Q: The target is a YbaB/EbfC DNA-binding family protein from Rhodococcus.

Target sequence: MDTNQTIPVTATAQNAAGTIRVRATDEGLPIDLRIDPRELRFGAAQLAEAIVALNRRAALEAAILRREQLSAQGVHSDVLDRMGMPTRDDLPDLEHDEGGHGTHPTWMHRPL

Starting nanobody, numbered sequentially along the chain: EVQLVESGGGLVQAGGSLRLSCVASGITISGSKMAWYRQPPGNERDWVATINSKGTFYADSVKGRFTVSRDNAKNTLYLQMNSLEPEDTATYYCWDITRFIWGQGTLVTVSS

This is the structural model for those sequences.
Amino acid sequence: MDTNQTIPVTATAQNAAGTIRVRATDEGLPIDLRIDPRELRFGAAQLAEAIVALNRRAALEAAILRREQLSAQGVHSDVLDRMGMPTRDDLPDLEHDEGGHGTHPTWMHRPL
Amino acid sequence: EVQLVESGGGLVQAGGSLRLSCVASGITISGSKMAWYRQPPGNERDWVATINSKGTFYADSVKGRFTVSRDNAKNTLYLQMNSLEPEDTATYYCWDITRFIWGQGTLVTVSS
């Protein structure tokens, strides 16, 4: 039951400590958020900024997966490039390598 | 803060021209993969144009009439829209694809 359903592609991102994790759709909608209660003690503003940054990173990863899905369905890379579909080369510099977590810790300096 | 702010929308007669601007702050857009999308009233968001280091690309519906360009000195993305038709009526959004940042949109209304 996993063929061309209209279910959006999703991905996760988490911070380096693993205390905040976000799942987002390829359109940027957060659909799951997990926060270690310890994070709640250090201030709402800092937490909000971290969540926004993680959501953007999760959404970018989801969009990359969506591109890969379309490619597997036979859409040529030229078409995908025209539409601006992101590739893994569009991922931010990897100062904080994600490994197997599926996250980029932050957009750093977080100028949101 | 990081943001994209669109401007230049408004009411224009069919056959007219309009130039949209998308001013970036908090980031430098030189060489970035960026796009324009639009959302017609009551409809889903449609791809309009993409600009990246390899060139510019356009949806068939606007090819030959719209031109996307970038002024690095002003950190601004433009969409020049000529020969406007009522079907071009929409809210236009600019998007920094790599950073997953959308602008707030600017409304373009084309009257016959």

A: All structures and effects on binding here are computed, and none has been measured.

Q: The first round changes the binder's Thr98, in CDR3, to Asp. What happens?

A: Predicted affinity falls. Thr98 only grazes the target's Leu60 and Asp90, and with Asp there the complex has no reliable pose. A carboxylate would plausibly be unwelcome between a hydrophobic leucine and another negative charge. Thr98 stays.

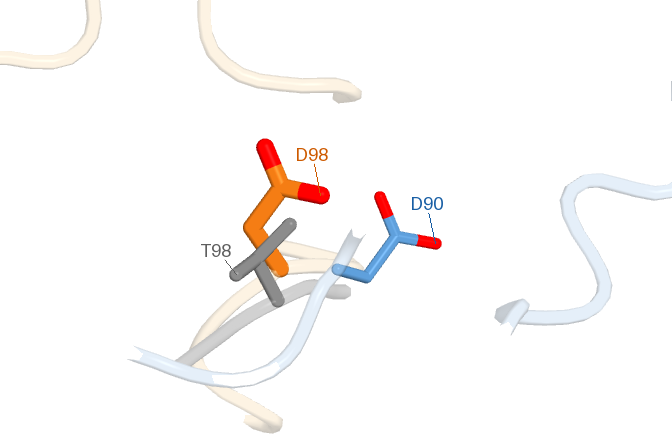
Thr98 to Asp, overlaid on the parent's pose near target Asp90, with the old side chain gray, the new one orange and target residues blue. The close-ups each come from a single predicted structure, whose polar contacts are dashed; the description keeps to bonds found in a majority of the models.

Q: What about Phe57 to Tyr, in the binder's CDR2?

A: Predicted affinity is essentially unchanged. Either ring rests against the target's Arg82, and the added hydroxyl finds no new partner. The parent sequence keeps Phe57.

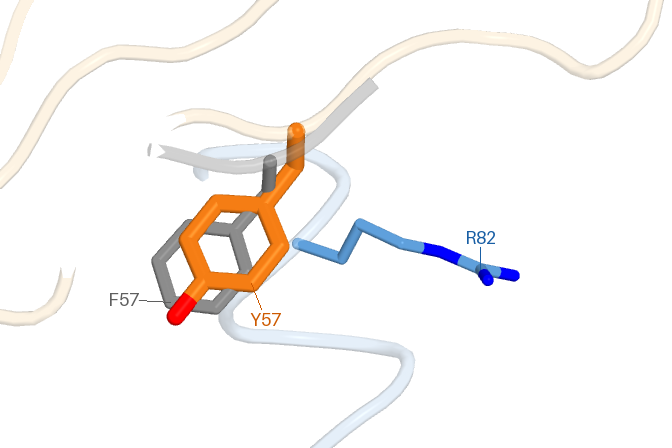
Phe57 to Tyr, beside target Arg82.

Q: How does Ile97 to Lys, in CDR3, fare?

A: The variant is a far poorer predicted binder and cannot be placed on the target with confidence. The binder's Ile97 lies against Gly84 and Pro86 in a target loop. That surface probably suits a compact hydrophobic side chain better than a long, charged one that is costly to strip of water. Ile97 is retained.

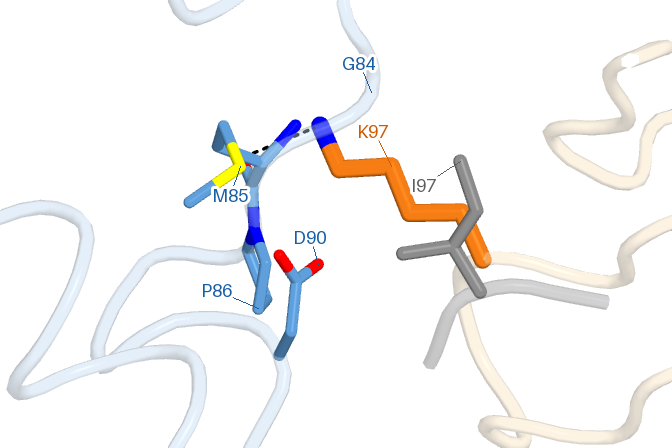
Ile97 to Lys, with target Gly84, Met85, Pro86 and Asp90.

Q: The next round pairs Gly26 to Ser, in CDR1, with Thr98 to Val. What is the result?

A: This design is predicted to bind more tightly. The binder's residue 26 has no persistent target contact as Gly or Ser, while Val98 packs against the target's Asp90, which Thr only brushed. Valine replaces threonine's hydroxyl with a methyl and may fit more snugly, but neither substitution is tried alone, so the credit cannot be assigned. Both enter the parent sequence.

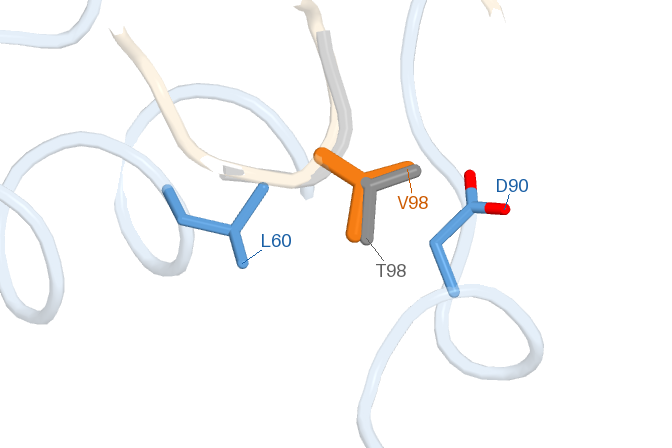
Thr98 to Val, with target Leu60 and Asp90.

Q: And Thr50 to Ser together with Phe57 to Met, both in CDR2?

A: Predicted affinity falls sharply. The contacts do not explain it: Ser50 keeps threonine's hydrogen bond to the backbone of the target's Arg82, and Met57 lies against Arg82 as Phe did. Losing a methyl and a rigid ring may loosen the fit, but either substitution could be responsible. Neither is kept.

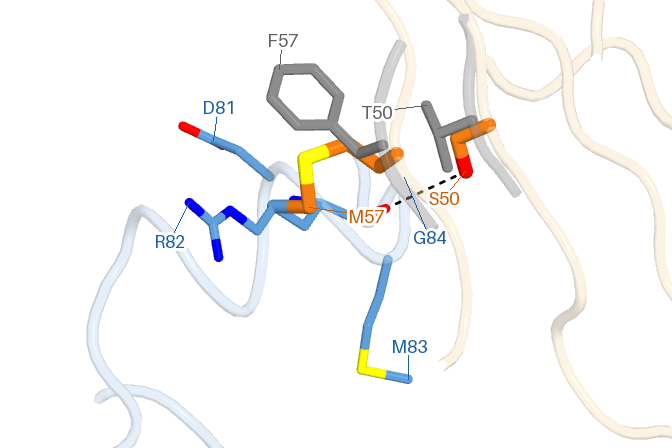
Thr50 to Ser and Phe57 to Met, with target Asp81, Arg82, Met83 and Gly84.

Q: What does Lys33 to Arg do in CDR1?

A: It gives a better predicted binder. Both side chains form a salt bridge with the target's Asp90, so the type of contact is the same. Arginine's longer reach and broad guanidinium group may meet the carboxylate with better geometry. Arg33 is carried forward.

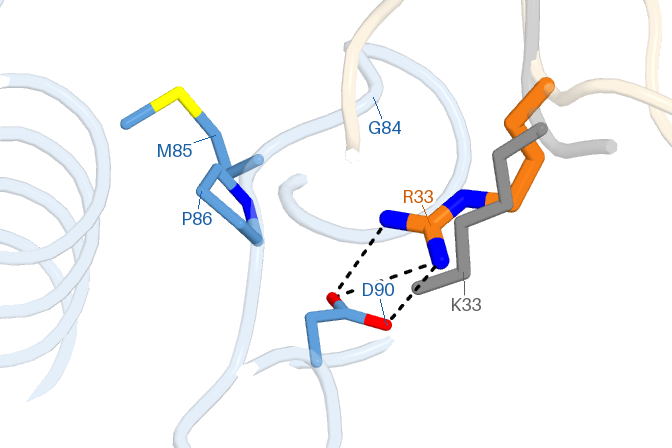
Lys33 to Arg, with target Gly84, Met85, Pro86 and Asp90.

Q: How about Asn52 to Ser, in CDR2?

A: Predicted affinity rises. Neither residue makes lasting contact with the target, but the surrounding interface changes. The binder's Arg33 now lies against the target's Gly84 and hydrogen bonds to its backbone. The binder's Thr50 gains a hydrogen bond to the backbone of the target's Met83, while framework Tyr37 loses its own. The effect seems indirect, with the smaller serine perhaps letting its neighbors settle against this loop. Ser52 joins the parent sequence.

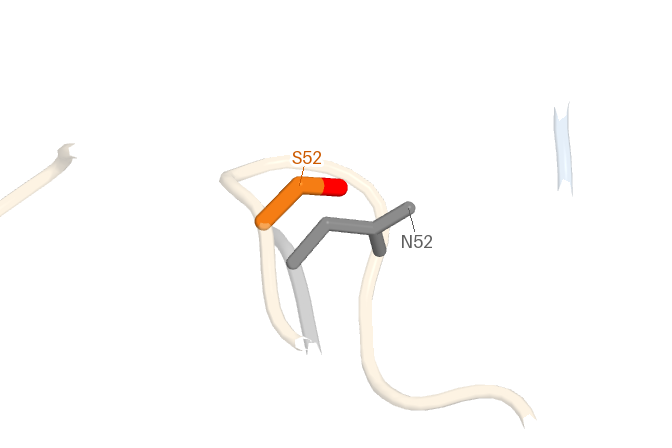
Asn52 to Ser, with no target residue close enough to be drawn.

Q: What comes of Ser32 to Asn, in CDR1?

A: The variant is predicted to bind about as tightly as the parent sequence. The binder's residue 32 has no stable target contact in either form, so exchanging these polar side chains apparently matters little. Ser32 remains.

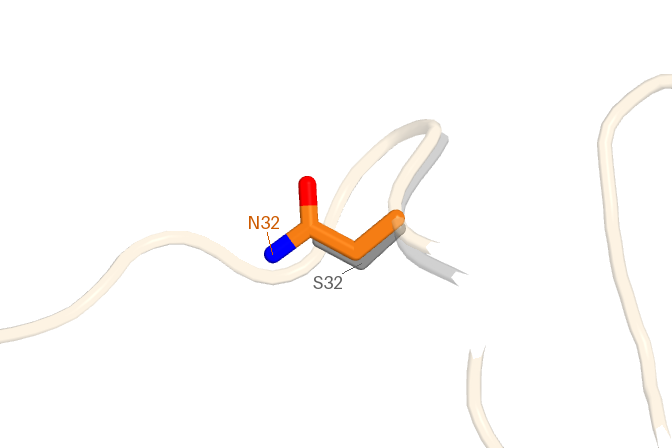
Ser32 to Asn, with no target residue near enough to show.

Q: Back in CDR3, what is the effect of Phe100 to Tyr?

A: The design is predicted to bind more weakly. The binder's Phe100 sits between the target's loop residues Glu27 and Gly28 and its helical Arg56, Ala59 and Leu60. Tyrosine keeps those contacts and adds hydrogen bonds to the backbone of the target's Asp26 and Gly28. The new bonds may not repay the cost of taking a hydroxyl out of water and fitting it into the site. Phe100 stays.

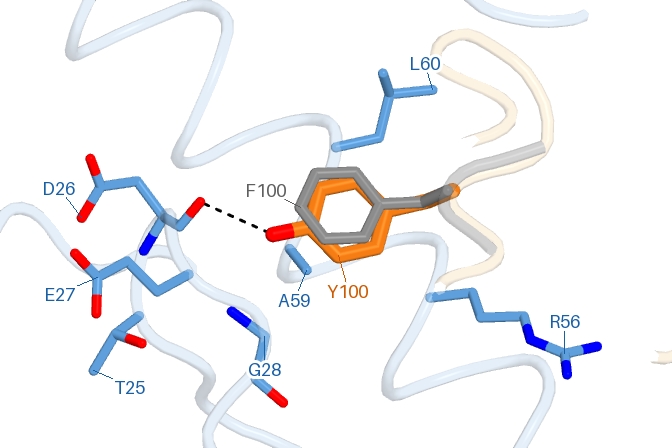
Phe100 to Tyr, among target Asp26, Glu27, Gly28, Arg56, Ala59 and Leu60.

Q: With Ser52 now present, what does Arg33 to Lys do?

A: Predicted affinity falls. Lysine still forms the salt bridge with the target's Asp90 and touches Gly84, but the hydrogen bond to the Gly84 backbone disappears. Arginine can apparently serve both partners at once here. It was also favored before that bond appeared, so the bond is probably only part of its advantage. Arg33 is retained.

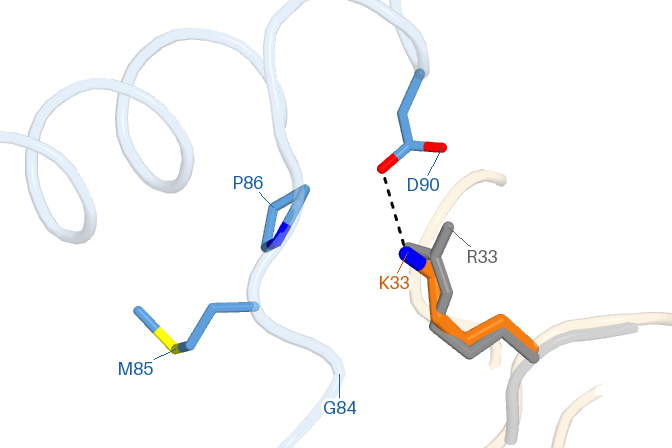
Arg33 to Lys, with target Gly84, Met85, Pro86 and Asp90.

Q: What happens with Phe57 to Trp?

A: This is a much poorer predicted binder. Phenylalanine rests on the target's Arg82, whereas the tryptophan variant yields no trustworthy pose. Since tyrosine was tolerated, the wider fused ring may be too bulky for the space. The substitution is dropped.

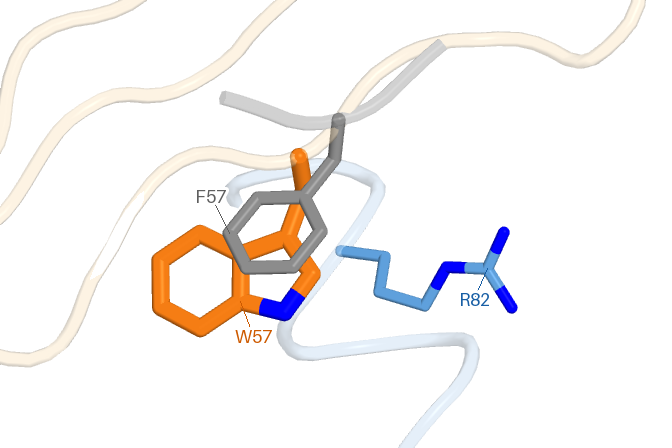
Phe57 to Trp, beside target Arg82.

Q: And Phe57 to Asn?

A: Predicted affinity holds roughly level. Asparagine still lies against the target's Arg82, although the binder's Thr50 loses its hydrogen bond to that residue's backbone. An aromatic ring therefore seems unnecessary here, and a small, flat amide can stand in. With nothing gained, Phe57 stays.

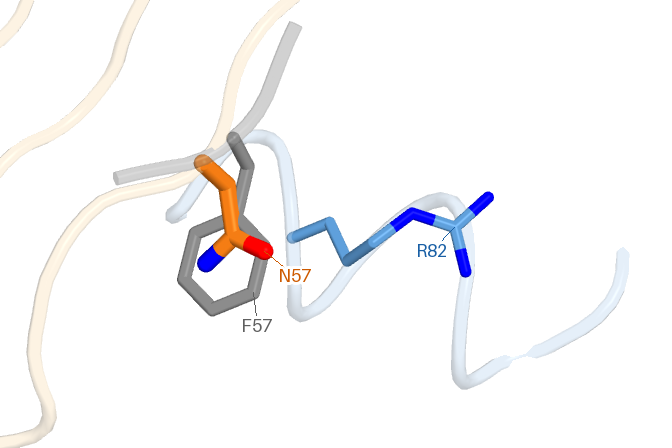
Phe57 to Asn, beside target Arg82.

Q: What does combining Phe57 to Tyr with Val98 to Asp give?

A: The combination is predicted to bind far more weakly. Tyr57 remains against the target's Arg82, but Asp98 leaves Asp90 and only skims the target's Arg110. The binder shifts, and its Arg33 loses its hold on Gly84 and Asp90. In the new position, its Tyr37 hydrogen bonds to the target's Met83 backbone, and its Glu44 touches the target's Thr6 and forms a salt bridge with Arg66, evidently without making up the loss.

In earlier single substitutions, Tyr57 was neutral and Asp98 unfavorable, which points to repulsion between Asp98 and the target's Asp90 as the likelier cause. Neither substitution is carried forward.

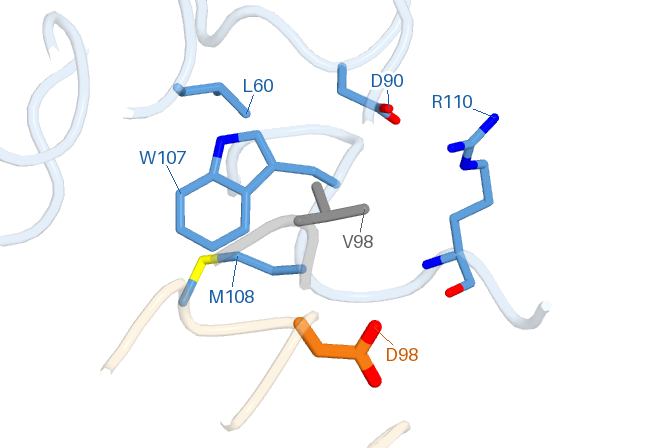
Val98 to Asp, with target Leu60, Asp90, Trp107, Met108 and Arg110.

Q: How does Thr50 to Glu turn out?

A: Predicted affinity falls steeply, and no dependable pose emerges. The binder's Thr50 hydrogen bonds to the backbone of the target's Arg82 and Met83 and nestles against Met83. Glutamate is longer and has no hydroxyl to donate a hydrogen bond, so it probably crowds a charge against the backbone, even though an arginine is nearby. Thr50 is kept.

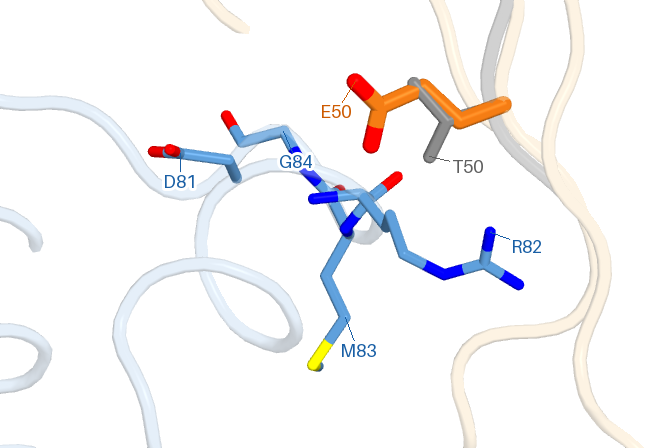
Thr50 to Glu, overlaid on the parent's pose, with target Asp81, Arg82, Met83 and Gly84.

Q: What about Phe100 to Ala?

A: Alanine makes a far poorer predicted binder. It still touches the target's Arg56, Ala59 and Leu60 but no longer reaches Glu27 and Gly28. The pose moves, bringing the binder's Val2 against Arg56 and its Arg45 into a salt bridge with Glu27. These contacts apparently cannot replace a ring that fills the space between loop and helix. Phe100 remains.

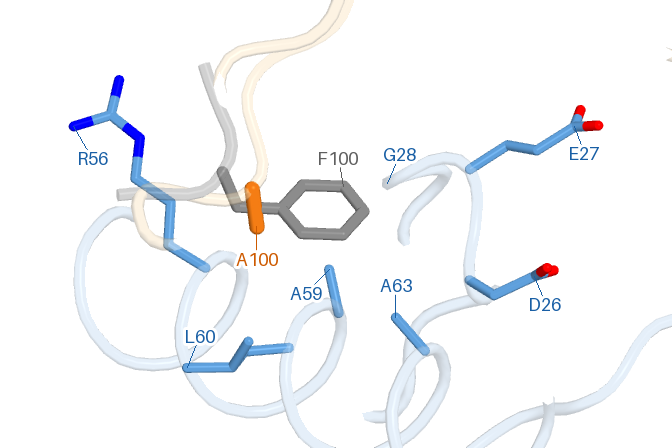
Phe100 to Ala, among target Asp26, Glu27, Gly28, Arg56, Ala59, Leu60 and Ala63.

Q: And Phe57 to Ser with Ile97 to Asn?

A: The pair is predicted to bind much more weakly, and its placement on the target is uncertain. Small polar residues replace both the ring on the target's Arg82 and the hydrophobic chain on Gly84 and Pro86. The earlier results with Asn57 and Lys97 make position 97 the stronger suspect, but neither substitution is isolated. The parent sequence is unchanged.

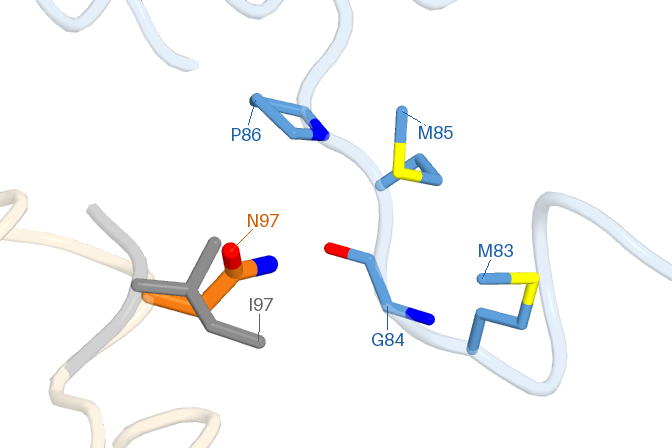
Ile97 to Asn, overlaid on the parent's pose, with target Met83, Gly84, Met85 and Pro86.

Q: Which design comes out best overall?

A: The one carrying Gly26 to Ser, Lys33 to Arg, Asn52 to Ser and Thr98 to Val. It is a far better predicted binder than the starting nanobody, though its modelled interface is only moderately certain.

Final sequence: EVQLVESGGGLVQAGGSLRLSCVASSITISGSRMAWYRQPPGNERDWVATISSKGTFYADSVKGRFTVSRDNAKNTLYLQMNSLEPEDTATYYCWDIVRFIWGQGTLVTVSS

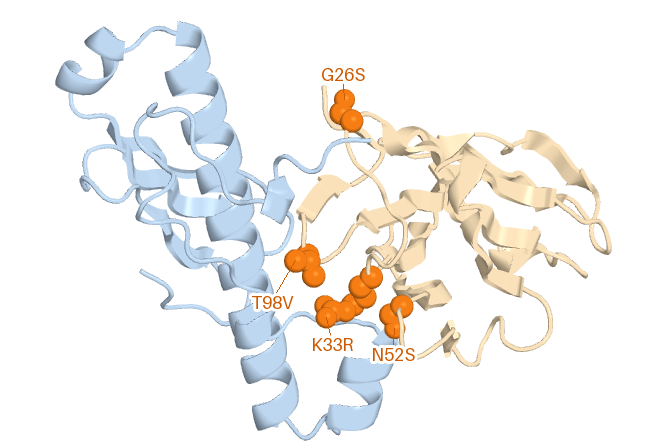
The final complex, with the target pale blue, the binder pale orange and side chains that differ from the start as orange spheres.

Q: What does this target want from a binder?

A: The predictions favor a close fit along the target's stretch from Arg82 to Asp90. On the binder, that means Arg33 to pair with Asp90 and reach the Gly84 backbone, Thr50 to hydrogen bond to the Arg82 and Met83 backbone, and hydrophobic Ile97 against Gly84 and Pro86. Ser52 appears to help indirectly, and Val98 is favored beside Asp90, at least together with Ser26. Position 57 accepts Phe, Tyr or Asn against Arg82.

They also favor a plain phenyl ring at binder position 100, between the target's Glu27 and Gly28 and the helix bearing Arg56, Ala59 and Leu60. The binder's Trp47 on Arg82 and Met83, Arg99 on Trp107 and Ile101 on Arg56 complete the interface, but their preferences are untested.

The predictions argue against Glu at 50, Trp at 57, Lys at 97, Asp at 98, and Tyr or Ala at 100. Here, an added hydrogen bond or salt bridge does not by itself make a better predicted binder.